# Designing a minibinder against a bacterial YCII-related protein

The starting design was an 80-residue helical minibinder, modeled against a YCII-related domain-containing protein from bacteria. All structures and outcomes here are computed predictions, with no experimental test behind them.

Target sequence: MTRLILFLSMLFLAACNQPASVEETTTTETEASGPSGYDPELAKELGADPYGMKQYVMAFLKAGPTRSQDSLEAAQLQRAHLDNITRLAEEGKLVLAGPFMDDGEVRGIYVFDVQTIEEAEALTASDPSIQAGRLVMELHPWYGSAALMKLNALHAAVAKEKI

Starting binder sequence: SDPDELLKYYFKRLAKAEGEEAKEVVKILKELLKKYGPKAPKILYLRWGGFESVSEIVKIFLDMTDEQFLEYVKENFKFN

Co-folded model of the target and the binder:
């Protein structure tokens, strides 16, 4: 008696959830997908901590002490700097870049996917503008969203024209 | 009108221009840089920026000779 009642109750639950034949597959998918939309494989891929965050190094870009270049040389150094930054972005080392649009002391920011200031210095040591003393970077350890690791790919998808 | 699109148009023309047309376009573009450069941050900052303000970038270009500026644009401004 009790066994038959329990089976009827389970069948009744299955009837209430009657897309359930499809939902055996859906139940498996539900267990795999997680209740909050959390994606553990993506979190691991991006190097996210339990809060979805990651340590980076942020650079504040400032004018350096050596400003003796003539206009042609200054423009060539600026172009060479942008080529170096494009290379670092393509290598996945530079995950965010942007100039400030005012005339303040800080001219722009970069965010590097490295753990230490020394590592960030090593990434930029070959930058011709830094070597010439025309650019200085003020480097800070920075705690930010691991989602920034996808920013360059998303940018490519929304940019109709290359910079 | 949009100063960024105006400057972009003339940078693109100069990058492709030859001979007497290039000489004429250099003069036009330098006058537009004087007038609209500070109002056209996107073409100047996003492609050329980093450490120079828009005003500094404009001054750098205007201090070049016309031949230097033409050569720089041809080497460094690639438009699809």
């Amino acid at each position: 008696m009790t066994r038959l009642i329990l089976f009827l109750s389970m069948l009744f639950l299955a009837a209430c959830n009657q897309p359930a034949s499809v939902e055996e597959t859906t139940t498996t998918e539900t267990e795999a997908s997680g209740p909050s939309g959390y994606d553990p494989e993506l979190a691991k891929e991006l190097g996210a901590d339990p809060y979805g965050m990651k340590q980076y190094v942020m650079a504040f870009l400032k004018a350096g002490p050596t400003r003796s270049q003539d206009s042609l040389e200054a423009a060539q150094l600026q172009r060479a700097h942008l080529d170096n930054i494009t290379r670092l972005a393509e290598e996945g080392k530079l995950v965010l870049a942007g100039p400030f649009m005012d005339d303040g002391e800080v001219r722009g920011i970069y965010v590097f996917d490295v753990q230490t200031i020394e590592e960030a210095e090593a990434l930029t040591a070959s930058d011709p503008s830094i070597q010439a003393g025309r650019l200085v970077m003020e480097l800070h350890p920075w705690y930010g969203s691991a989602a920034l690791m996808k920013l360059n790919a998303l940018h490519a998808a929304v940019a109709k024209e290359k910079i | 009108s949009d100063p960024d699109e105006l400057l972009k148009y003339y940078f693109k023309r100069l990058a492709k221009a030859e001979g007497e047309e290039a000489k004429e376009v250099v003069k036009i573009l330098k006058e537009l840089l004087k007038k609209y450069g500070p109002k056209a941050p996107k073409i100047l900052y996003l492609r050329w920026g980093g450490f120079e303000s828009v005003s500094e970038i404009v001054k750098i270009f205007l201090d070049m000779t016309d031949e230097q500026f033409l050569e720089y644009v041809k080497e460094n401004f690639k438009f699809n």

The binder's helix 3 lay against target Pro99, Met101 and Ile163. In the following loop, binder Phe51 nestled among target Leu61, His81, Ser129 and Leu135, while binder Glu52 paired with target Arg67 and Arg134. Binder helices 4 and 5 met the target helix running from Ser71 to Arg79.

Each variant was built on, and compared with, the best design up to that point, called the baseline. Substitutions always refer to binder positions.

## Helix 3 and its surroundings

In the presence of tyrosine 45 to leucine, predicted binding appeared unaffected. The helix 3 leucine kept the tyrosine's contacts with target Pro99 and Met101 but could not make its hydrogen bond to target Arg107, suggesting that nonpolar contact mattered more here. The baseline kept tyrosine.

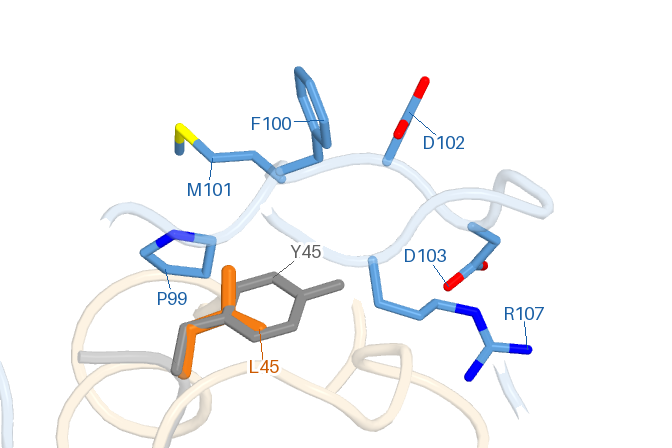
Tyrosine 45 to leucine near target Pro99, Met101 and Arg107, with the old side chain gray, the new one orange and target residues blue. Throughout, dashed lines are the polar contacts of just the one model drawn; the text goes by what most predictions agree on, which may be fewer bonds.

Per the model, isoleucine 57 to threonine probably enhanced recognition of the target. Neither side chain at this helix 4 position touched the target consistently, and binder Ile60 lost a backbone hydrogen bond to target Ser71, so the contacts did not explain the gain. Thr57 entered the baseline.

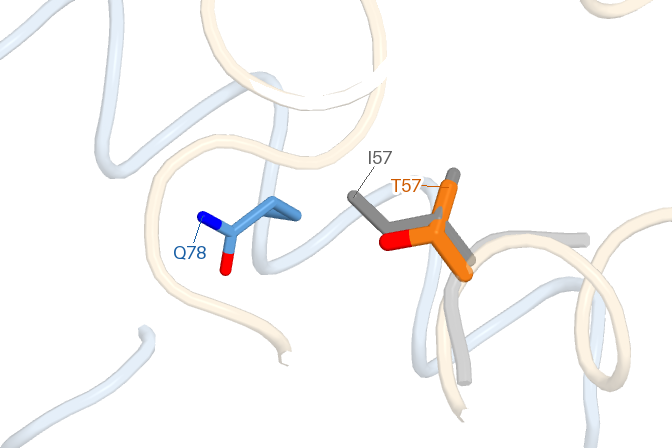
Isoleucine 57 to threonine, with target Gln78.

When leucine 46 to valine was modeled, the complex was about as stable as before. The shorter helix 3 side chain still reached target Ile163, although neighboring binder Arg47 lost its hold on that residue. Either aliphatic group seemed adequate, and leucine stayed.

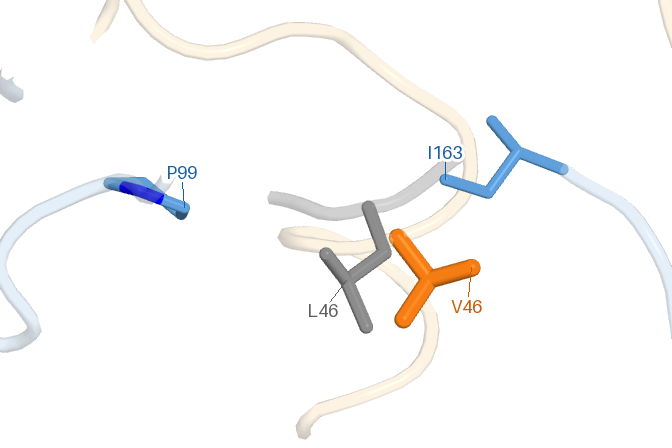
Leucine 46 to valine, with target Pro99 and Ile163.

With tryptophan 48 to valine, predicted binding appeared unchanged. In the baseline, this helix 3 tryptophan only grazed target Gln78. Valine made a backbone hydrogen bond to it and touched target Pro99, so the large ring seemed dispensable. The substitution was not adopted.

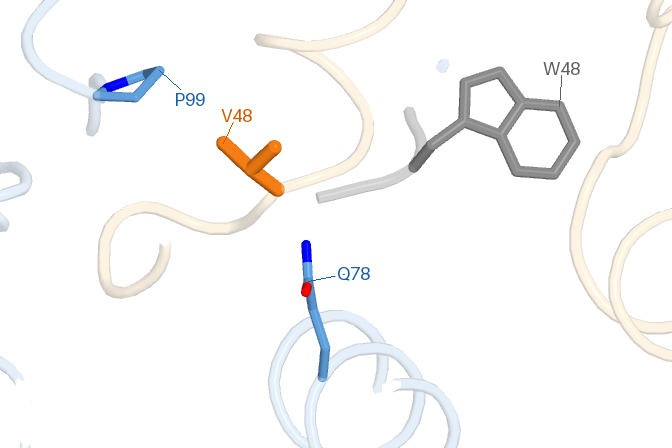
Tryptophan 48 to valine, with target Gln78 and Pro99 and the old binder superimposed on the new pose.

Per the model, combining proline 41 to lysine, tryptophan 48 to valine and methionine 64 to leucine probably enhanced recognition. In helix 3, Lys41 lay against target Met101 and hydrogen-bonded to its backbone, where proline had made only slight contact. Val48 brushed target Gln78 and Leu82, and loop residue Leu64 preserved methionine's contacts with target Ser71 and Leu72. Binder Phe51 also gained contacts with target Ile85 and Ala97. The lysine offered a plausible explanation, but was never tried alone. All three substitutions were carried forward.

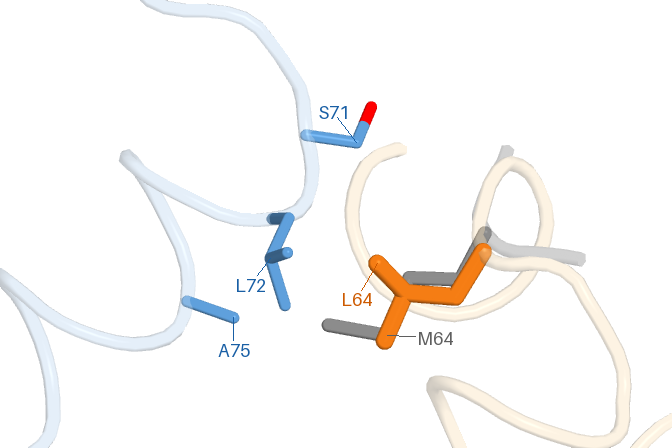
Methionine 64 to leucine, with target Ser71, Leu72 and Ala75.

## The central loop and its flanks

When glutamate 18 to aspartate, phenylalanine 51 to aspartate and glutamine 68 to glutamate were modeled together, the complex was destabilized. Loop position 18 remained off the interface, and Glu68 in helix 5 leaned on target Leu72. Phe51 had filled a pocket lined by target Leu61, His81, Ile85, Ala97 through Pro99, Arg107, Gly108 and Tyr110. Aspartate hydrogen-bonded to target His81 and Tyr110 but abandoned much of that lining. A small charged group in a largely nonpolar pocket was the likeliest cost, though not an isolated one. The baseline stood.

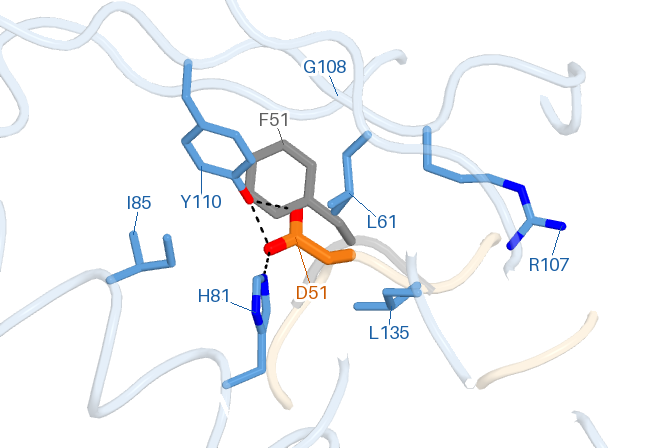
Phenylalanine 51 to aspartate, among target Leu61, His81, Ile85 and Tyr110.

In the presence of serine 55 to lysine, predicted binding appeared unaffected. The helix 4 serine had hydrogen-bonded to target Asp103, whereas lysine, despite its complementary charge, found no lasting partner. That bond seemed expendable, but serine was retained.

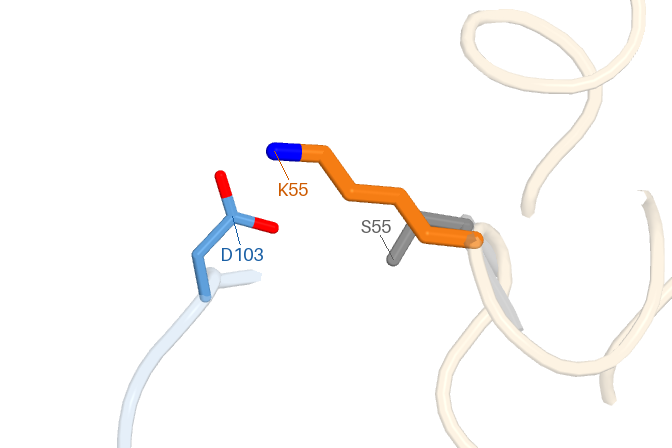
Serine 55 to lysine, with target Asp103.

Per the model, leucine 46 to arginine, arginine 47 to leucine and aspartate 63 to glutamate together probably impaired recognition. Arg46 kept the contact with target Ile163 and added a hydrogen bond to the backbone of target Lys162. Leu47 lost the arginine's backbone bond to target Arg79 and its contact with target Ile163, while Glu63 in helix 4 still bonded to target Ser71. Binder Tyr45 also slipped from target Phe100 and Met101, so helix 3 may have been seated less well. None was kept.

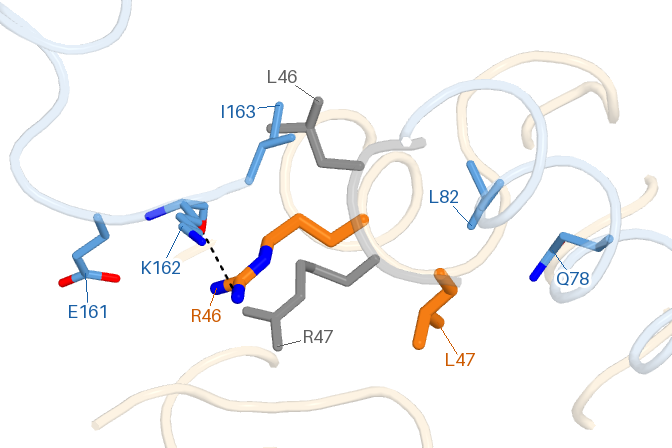
Leucine 46 to arginine and arginine 47 to leucine, with target Gln78, Leu82, Lys162 and Ile163.

When lysine 8 to methionine and valine 48 to leucine were modeled, the complex was stabilized. Met8 in helix 1 gave up the salt bridge to target Glu161, but binder Lys12, a turn away, took it over. Leu48 made a backbone hydrogen bond to target Gln78, which valine had only brushed. Their separate contributions were unresolved, and both joined the baseline.

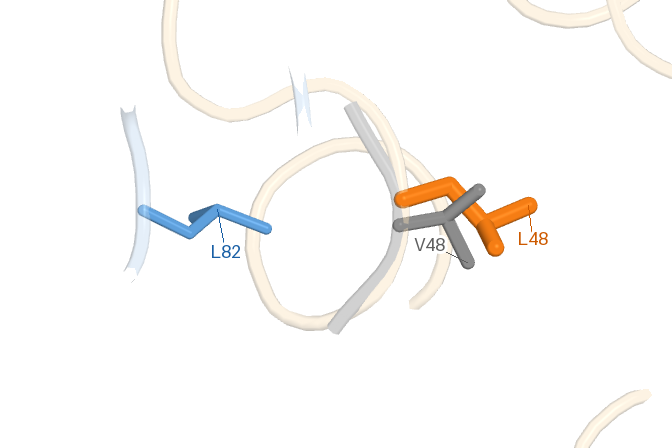
Valine 48 to leucine, with target Leu82.

With glycine 50 to glutamine and phenylalanine 61 to leucine, predicted binding appeared greatly diminished. The loop glycine had sat lightly against target His81, Leu82 and Pro99, while glutamine merely skimmed target Gln78. In helix 4, Leu61 lost the ring's contact with target Ala75. Binder Phe51 also lost its backbone bond to target His81 and its contact with target Ile85, hinting that a side chain at position 50 disturbed the loop. Both were discarded.

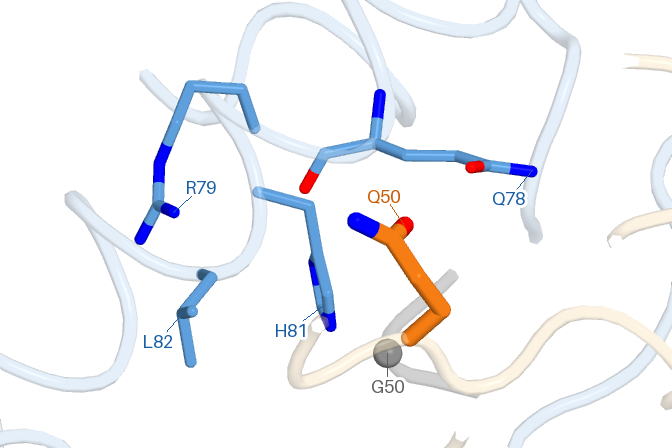
Glycine 50 to glutamine, with target Gln78, Arg79, His81 and Leu82.

Per the model, valine 54 to proline probably impaired recognition. Proline, near the start of helix 4, made fuller contact with target Asp103, but binder Glu56 lost its salt bridge to target Arg134. The rigid ring may have shifted the helix's first turn. Valine remained.

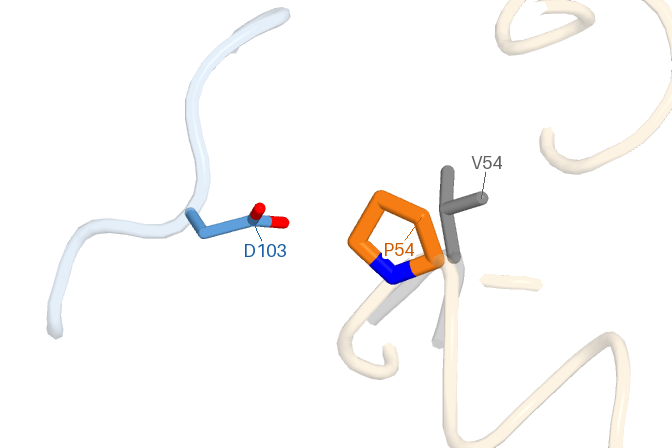
Valine 54 to proline, with target Asp103.

## The face toward the target helix

When phenylalanine 77 to leucine was modeled, the complex was stabilized. In the loop after helix 5, phenylalanine had made no persistent target contact, and leucine only just reached target Arg79. However, the binder's Arg47 backbone and Tyr72 both gained hydrogen bonds to that arginine, so the smaller side chain may have let nearby groups settle around it. Leu77 became part of the baseline.

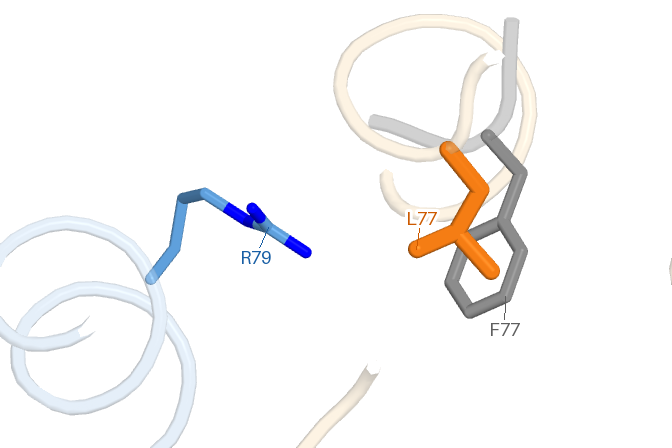
Phenylalanine 77 to leucine, with target Arg79.

In the presence of leucine 64 to methionine and glutamine 68 to glutamate, predicted binding appeared sharply diminished. Both positions still met target Leu72, and Met64 still met target Ser71, so local contacts explained little. Elsewhere, binder Lys12 and Glu56 lost their salt bridges, binder Asp63 lost its bond to target Ser71, and binder Arg47 came close to the like-charged target Arg79. The baseline was unchanged.

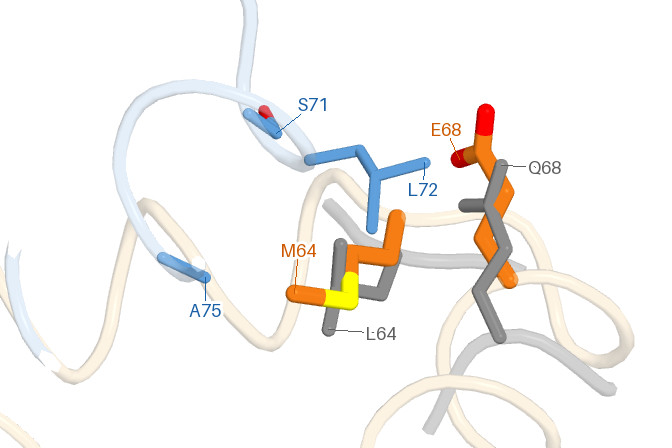
Leucine 64 to methionine and glutamine 68 to glutamate, with target Ser71, Leu72 and Ala75.

Per the model, glycine 49 to lysine, valine 54 to isoleucine and isoleucine 60 to arginine together probably caused a large loss of recognition. Lys49 in helix 3 hydrogen-bonded to target Gln78 and Phe100, and Ile54 engaged target Asp103 more fully. Arg60 in helix 4 kept isoleucine's contacts with target Ser71, Ala74 and Ala75, but brought positive charge near target Arg134. Repulsion may have contributed, as may helix 3's weakened contacts with target Pro99 and Met101. The variant was set aside.

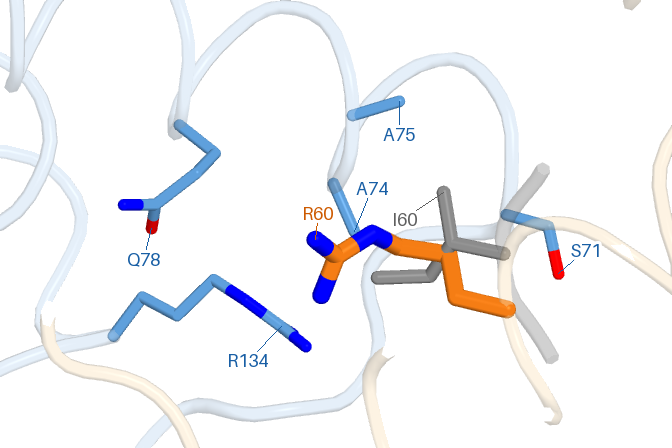
Isoleucine 60 to arginine, with target Ser71, Ala74, Ala75 and Arg134.

## The loop at the pocket

When lysine 42 to glutamate, glycine 50 to phenylalanine and glutamate 52 to histidine were modeled, the complex was strongly destabilized. Position 42 in helix 3 lost a faint contact with target Met101. Phe50 added contacts with target Leu82, Ile85 and Pro99, but binder Phe51 again lost its backbone bond to target His81. His52 hydrogen-bonded to target Gln78 while forfeiting glutamate's salt bridges to target Arg67, Arg107 and Arg134. Removing the acid from that basic cluster was plausibly costly. None was adopted.

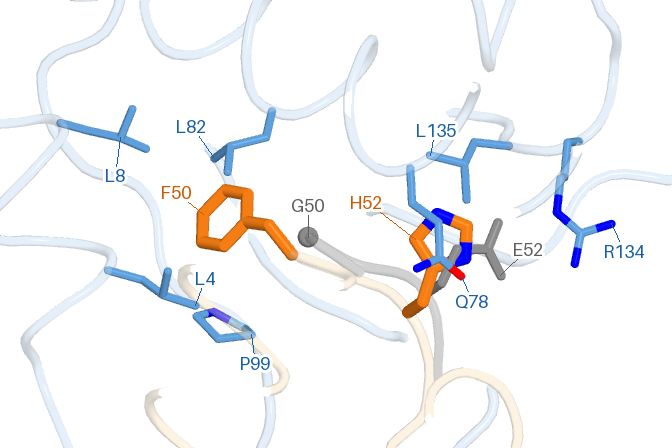
Glutamate 52 to histidine and glycine 50 to phenylalanine, with target Gln78, Leu82, Pro99 and Arg134.

With phenylalanine 51 to tryptophan, valine 54 to tyrosine and aspartate 63 to alanine, predicted binding appeared diminished. Trp51 occupied the pocket but lost contact with target Ile85 and Arg107 and the backbone bond to target His81, suggesting a poorer fit for the larger ring. Tyr54 added interactions with target Phe100, Met101 and Asp103, while Ala63 gave up the hydrogen bond to target Ser71. No single cause could be assigned, and the baseline held.

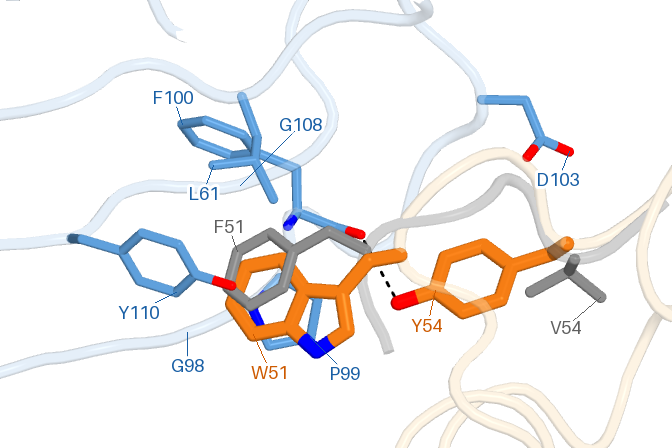
Phenylalanine 51 to tryptophan and valine 54 to tyrosine, with target Leu61, Pro99, Phe100, Asp103 and Tyr110.

## What the target wants from a binder

The best design was the variant that introduced Leu77, and it also carried Met8, Lys41, Leu48, Thr57 and Leu64. It was predicted to bind far better than the start, with a confidently modeled interface.

Final binder sequence: SDPDELLMYYFKRLAKAEGEEAKEVVKILKELLKKYGPKAKKILYLRLGGFESVSETVKIFLDLTDEQFLEYVKENLKFN

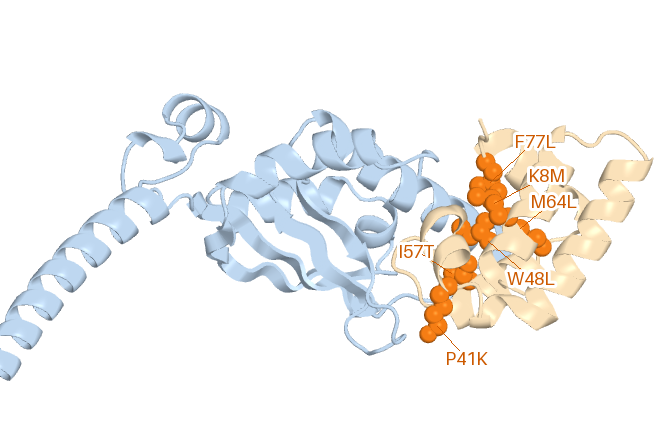
The final complex, with the target pale blue, the binder pale orange and side chains that differ from the start as orange spheres.

The predictions favored a central loop with glycine at binder position 50, phenylalanine at 51 filling the pocket by target Leu61, His81 and Tyr110, and glutamate at 52. Together with binder Glu56, that acid answered the target's arginine cluster.

On one flank, the favored design covered target Pro99, Met101 and Ile163 with binder Lys41, Tyr45 and Leu46, and paired binder Lys12 with target Glu161. Smaller nonpolar side chains were tolerated at 45 and 46. On the other, nonpolar binder Ile60, Phe61 and Leu64 covered the target helix, with hydrogen bonds from binder Asp63 to target Ser71 and from binder Tyr72 to target Arg79.

The predictions disfavored proline at binder position 54. Less certainly, since these came only in combinations, they disfavored side chains at 50, aspartate or tryptophan at 51, loss of the acid at 52, arginine at 60 and glutamate at 68. Added contacts alone were a poor guide, as several variants gained them while losing established ones and were predicted to bind worse.